# Recognition of a MerR family regulator by a helical minibinder

The starting design is a 65-residue minibinder that lays two helices against a MerR family transcriptional regulator.

Target sequence: MQIAEAAAESGLSIDTIRFYERSGMLPPLARDARGWRQFSGDALDWLRVLGNLRKTGMPLEDVRRFAASANGPLAETQAAMAERLAILRAHAARLEAKRAEIETCSAYLDHKIAIYSGMGVPQ

Starting design: SNEDIQLVKDALPMAYNIIEEAEADDDDDDDDVDDDIKIIVGFLRDDGVSEDLIDLFLALVAAHQ

Predicted starting complex, target first:
Amino acid sequence: MQIAEAAAESGLSIDTIRFYERSGMLPPLARDARGWRQFSGDALDWLRVLGNLRKTGMPLEDVRRFAASANGPLAETQAAMAERLAILRAHAARLEAKRAEIETCSAYLDHKIAIYSGMGVPQ
Amino acid sequence: SNEDIQLVKDALPMAYNIIEEAEADDDDDDDDVDDDIKIIVGFLRDDGVSEDLIDLFLALVAAHQ
């Protein structure tokens, strides 16, 4: 498929896909006889992985390191897989810390709401 | 915030590498460099980085050129 269809199917902009290619975040893409980028089903699946990592709030440099590890010549080694797992775990810990902060904020609001509700303030 | 500062600090090497690769390759399109810097800025905005820190990022990138 061409880049416009890959953008529609992945939910990424054409400019973002071009940036990912130039930044070494995609595997090598085939070109057709016209010189246009060809996206296989595997390439589309990969674009969706990168998009989903960004949707979790993973910083761009962490996504780039993850992608470089996955597309590099050592990608299937235990060391490279451990590197990718460490990136995922570090981001999961960031998300957990944010969840705990939100929980603390919500508990405080619940306390304030209970106080004003006990004073008979109309809803 | 410290997280926002770190996001900018991590983005600078990406931008510097884009500029340096374009300078090393006579066939590179200067519009591609500008487009890539705009994409990085878009990611910083998506991550909640303030416009003041984004302006600092762009100033540092411009000074590198």

On the binder's first helix, L7 meets target P59, D10 meets target E61, and M14 spans target F19, L60, E61 and R64. On the second, I39, I40 and F43 gather around target F19, while binder D32, D36 and D47 form salt bridges with target R18, R22 and R54, respectively. All structures and outcomes here come from prediction rather than measurement.

## Trial 1

The edits are I to V at position 39 and F to M at position 43. Against the target, this form is predicted to perform better than the starting design, and becomes the incumbent. Binder V39 keeps target D15 and F19 and adds T16. Binder M43 loses target F19 but retains Y20, L60 and a backbone hydrogen bond to R54. Slimmer side chains may seat the helix more closely.

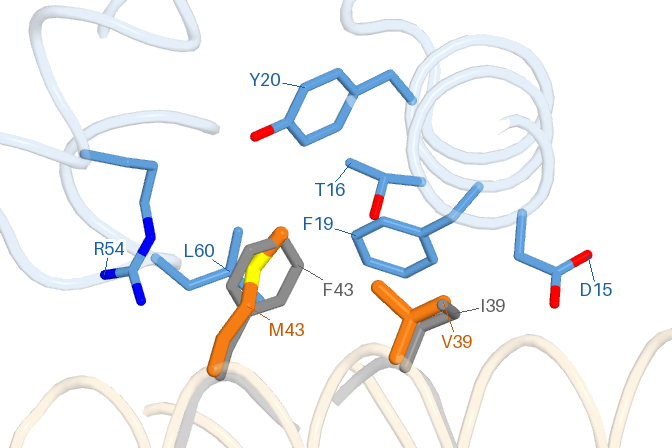
Positions 43 (F to M) and 39 (I to V), old side chains gray and new orange, with target D15, T16, F19, Y20, R54 and L60 in blue. In every panel, a dashed line is a polar contact in that particular model; a bond that most other predictions lack is treated as absent in the text.

## Trial 2

The binder with D to R at position 36 and D to P at position 47 is a far weaker predicted hit than the incumbent. No reliable pose emerges. The lost aspartates paired with target R22 and R54; arginine could repel the former, and proline could distort the helix.

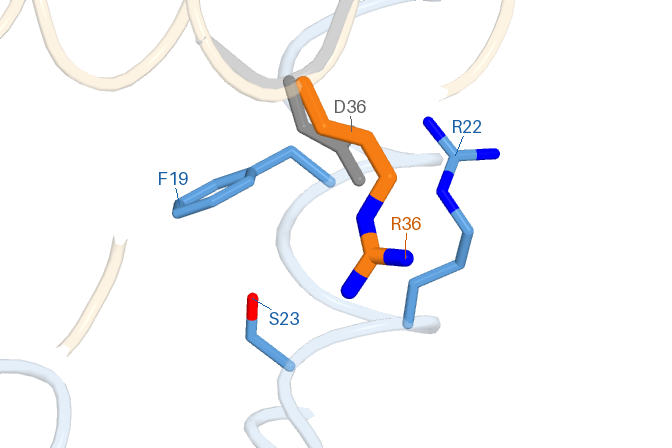
D to R at position 36, overlaid on the earlier pose beside target F19, R22 and S23.

## Trial 3

With D to Q at position 36 and M to W at position 43 in place, the binder is expected to fall far below the incumbent. Binder Q36 touches target R22 without a salt bridge. Binder W43 newly reaches target V63, but contacts shift elsewhere, and binder E3 loses target K98. Lost charge, added bulk or both may be responsible.

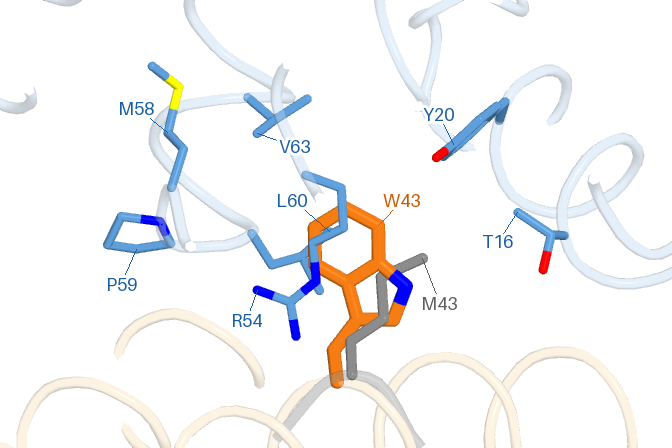
M to W at position 43, with target Y20, R54, L60 and V63.

## Trial 4

The form with D to G at position 10 and M to I at position 14 performs better than the incumbent in prediction, and replaces it. Both positions largely withdraw from target E61, plausibly easing repulsion between acids. Binder I14 keeps target F19, L60 and R64, while binder I40 gains target L60 and binder M43 regains target F19.

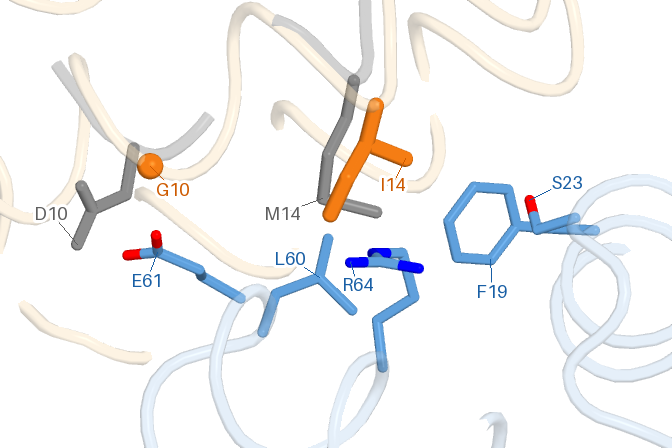
M to I at position 14 and D to G at position 10, with target F19, L60, E61 and R64.

## Trial 5

M to E at position 43 and D to T at position 47 give a far weaker predicted hit than the incumbent. Binder E43 takes over the salt bridge to target R54 from position 47, but gives up target F19 and Y20. A carboxylate is probably a poor substitute for methionine against these rings.

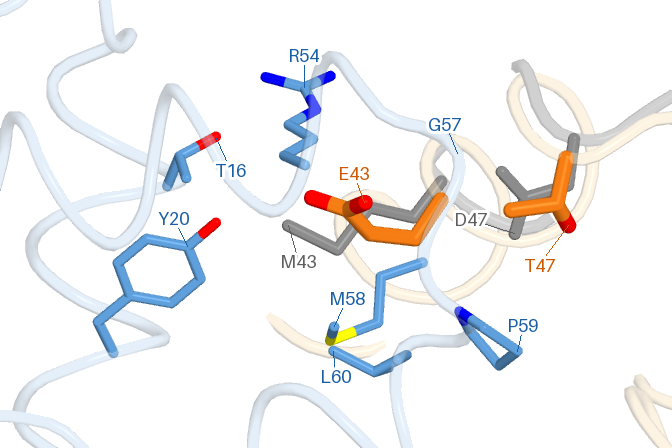
M to E at position 43 and D to T at position 47, with target Y20, R54 and L60.

## Trial 6

With G to D at position 10 and I to K at position 14, the modelled binder greatly underperforms the incumbent. Its placement is uncertain. The edits return an acid near target E61 and put a positive charge where isoleucine met target F19, L60 and R64; either could be costly.

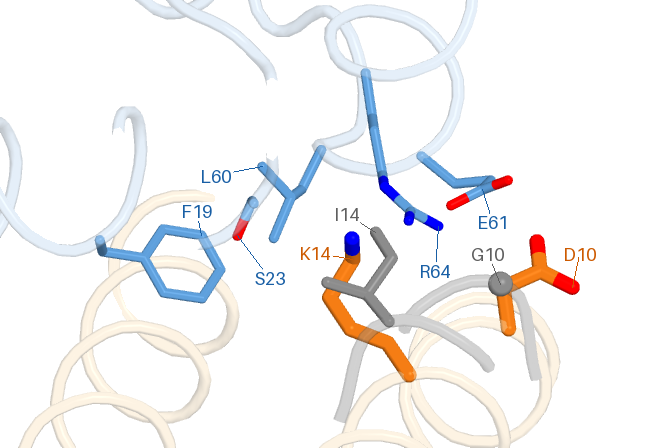
I to K at position 14 and G to D at position 10, with target F19, L60, E61 and R64.

## Trial 7

The form carrying D to Y at position 28 and I to L at position 40 is computed to perform far worse than the incumbent. Binder Y28 reaches from the loop to target R22, but binder L40 only grazes target F19 and L60. Isoleucine's branching may fit this patch better.

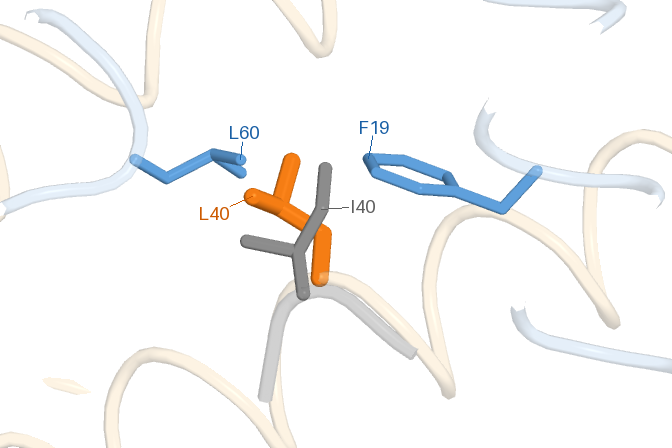
I to L at position 40, with target F19 and L60.

## Trial 8

The binder with I to T at position 14 and D to E at position 36 is a much weaker predicted hit than the incumbent. Without a dependable pose, the cause is unclear. Threonine offers target F19 and L60 less nonpolar surface, and glutamate may misplace the charge facing target R22.

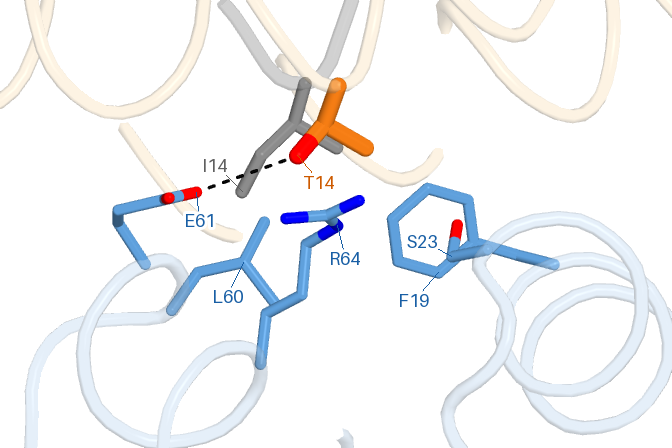
I to T at position 14, with target F19, L60 and R64.

## Trial 9

With I to F at position 18 and I to M at position 40, the binder is predicted to underperform the incumbent. Binder F18 extends beyond target F19 to R22 and S23, and binder M40 keeps target F19 and L60. These contacts do not explain the decline.

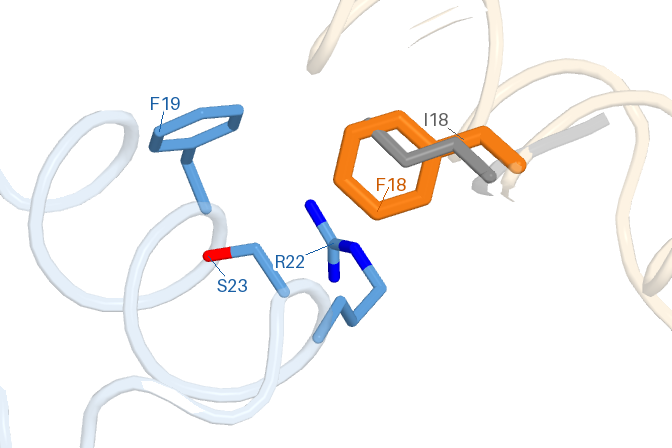
I to F at position 18, with target F19, R22 and S23.

## Trial 10

The form with V to Q at position 33 and I to L at position 40 performs far worse than the incumbent in prediction. Neither residue at position 33 steadily touches the target, while binder L40 loses target L60. As in trial 7, leucine is suspect, though neither trial isolates it.

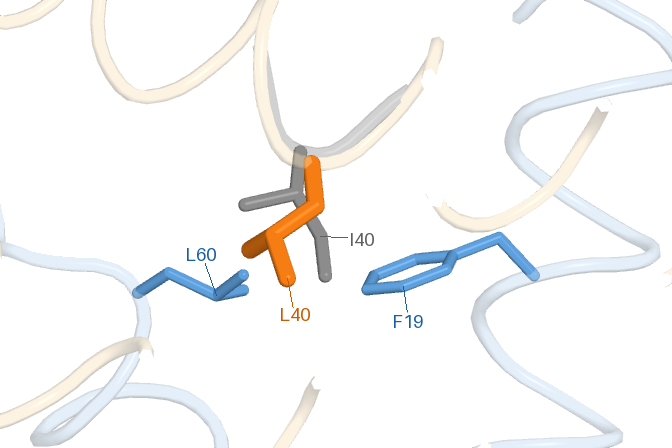
I to L at position 40, beside target F19 and L60.

## Trial 11

I to Y at position 14 and V to A at position 39 yield a far weaker computed hit than the incumbent. No trustworthy arrangement is found. Tyrosine may crowd target F19 and L60, while alanine may fall short of target D15, T16 and F19, which valine reached.

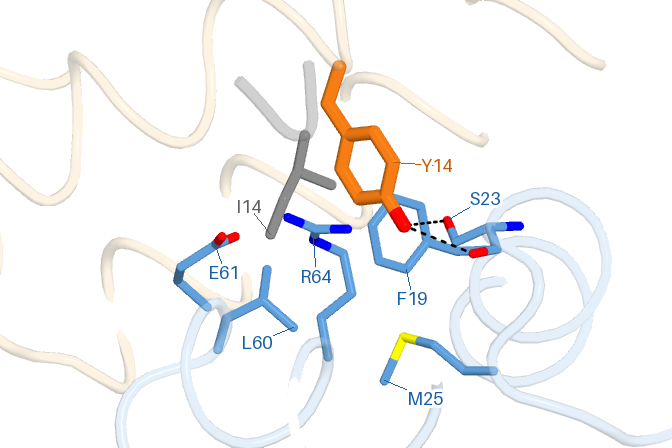
I to Y at position 14, with target F19, M25, L60 and R64.

## Trial 12

With G to E at position 10 and K to A at position 38, the binder is expected to trail the incumbent. Unlike glycine, binder E10 rests against target E61 and brings negative charge near target D62, suggesting repulsion. Position 38 has no lasting target contact before or after.

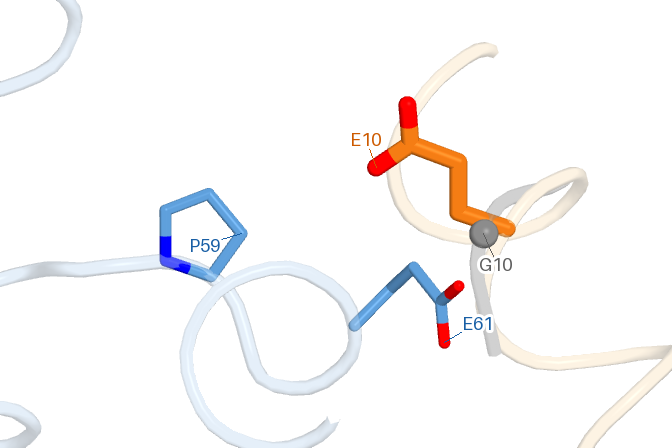
G to E at position 10, with target P59 and E61.

## Trial 13

The form with I to V at position 14 and I to Y at position 18 is predicted to perform far worse than the incumbent. Its pose is unresolved. Both isoleucines touched target F19, so shrinking one while enlarging the other may spoil the fit around that ring.

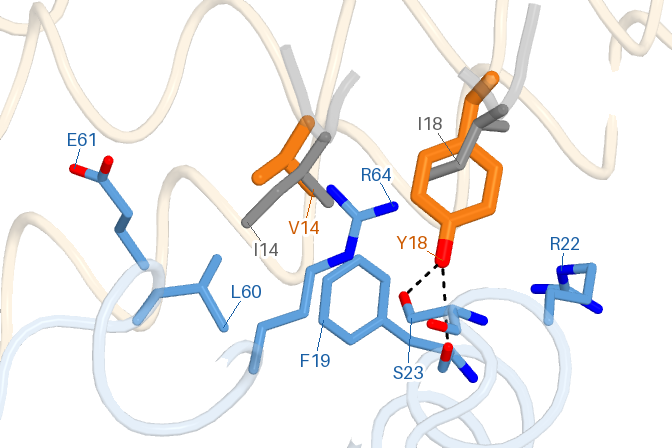
I to V at position 14 and I to Y at position 18, with target F19, R22 and L60.

## Trial 14

The binder with I to L at position 18 and D to E at position 46 is a stronger predicted hit than the incumbent, and both edits carry forward. Binder L18 keeps target F19 and adds R22 and S23. Binder E46 forms a salt bridge with target R54, which the shorter aspartate scarcely reached. Either edit could supply the gain.

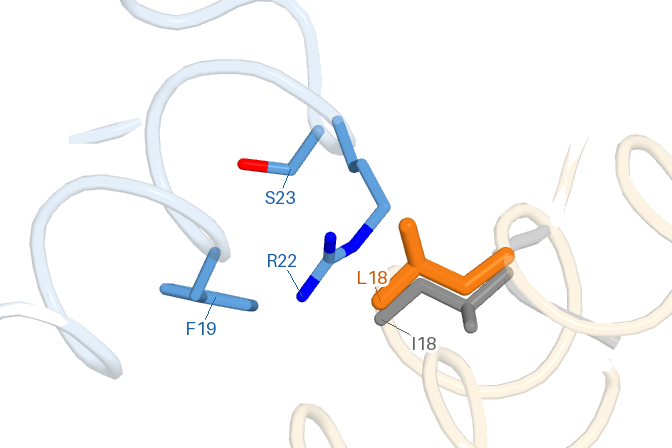
I to L at position 18, with target F19, R22 and S23.

## Trial 15

With D to E at position 32 and D to Q at position 34, the modelled binder roughly matches the incumbent, which stays. Either acid at position 32 pairs with target R22, suggesting tolerance of length. Position 34 still makes no consistent target contact.

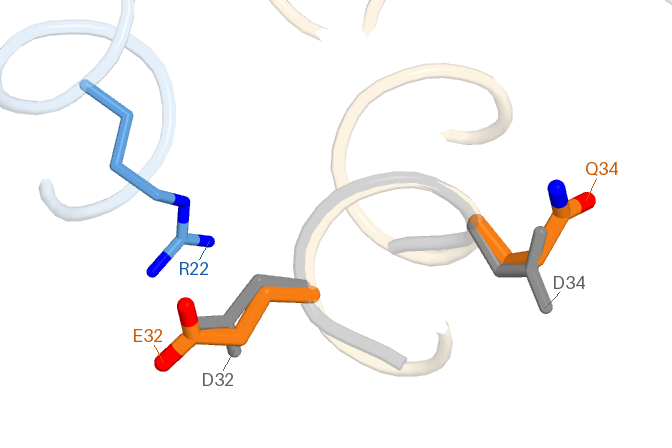
D to E at position 32 and D to Q at position 34, with target R22.

## Trial 16

The form with I to E at position 14 and M to Y at position 43 is computed to perform far worse than the incumbent. Binder E14 gains polar bonds to target S23 and R64 but loses L60. Binder Y43 hydrogen-bonds to target Y20 but loses F19 and the backbone bond to R54. The new bonds apparently do not repay the lost packing.

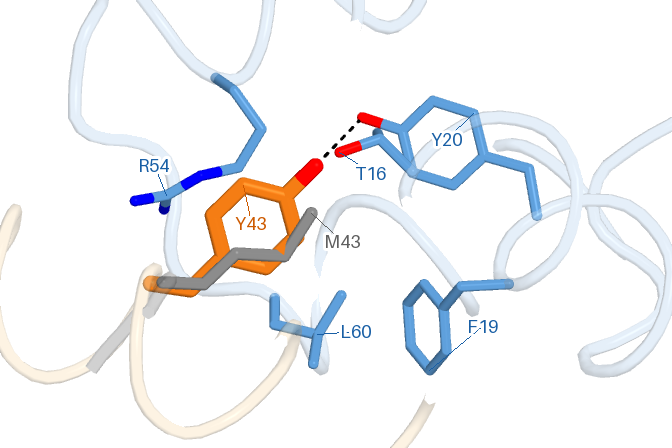
M to Y at position 43, with target F19, Y20, R54 and L60.

## Trial 17

G to M at position 10 and D to S at position 28 give a far weaker predicted hit than the incumbent. Binder M10 lies against target E61, position 28 still has no steady partner, and binder L18 loses target S23. Added bulk might shift the first helix, but the contacts hardly explain so large a drop.

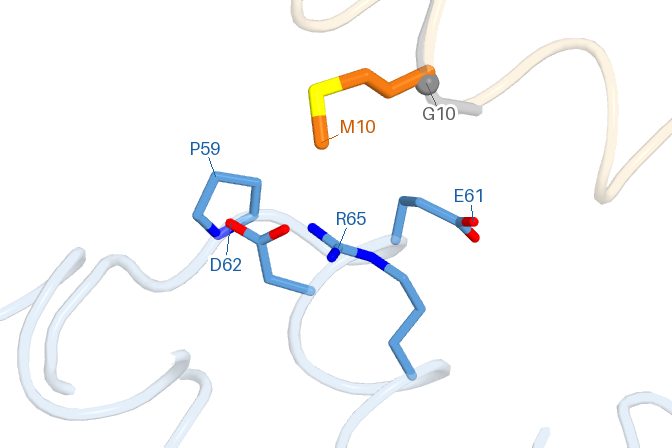
G to M at position 10, with target P59, E61, D62 and R65.

## The resulting design

The best design is that of trial 14, which also carries the edits of trials 1 and 4. It is predicted to be far better than the start, with a confidently modelled interface.

Final design: SNEDIQLVKGALPIAYNLIEEAEADDDDDDDDVDDDIKVIVGMLREDGVSEDLIDLFLALVAAHQ

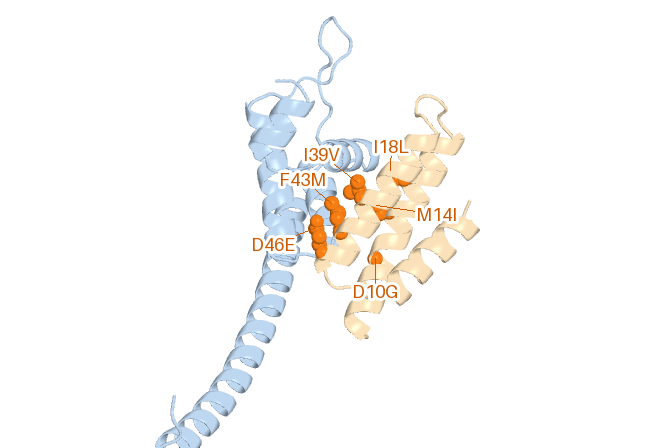
The final complex, target pale blue and binder pale orange, with side chains that differ from the start as orange spheres.

## What this target wants

The predictions favor medium-sized nonpolar side chains around target F19, Y20 and L60, supplied by binder I14, L18, V39, I40 and M43. They also favor acids at the rim: binder D32 (or E32) and D36 for target R22, binder E46 and D47 for target R54, and binder E3 for target R94 and K98. At binder position 10, beside the target's acidic E61 and D62, glycine fares best.

Because the edits come in pairs, individual preferences remain inferences. The predictions argue against acids or bulk at binder position 10, polar or charged residues at 14 and 43, aromatic rings at 14, 18 and 43, leucine at 40, and removing the acids at 36 and 47.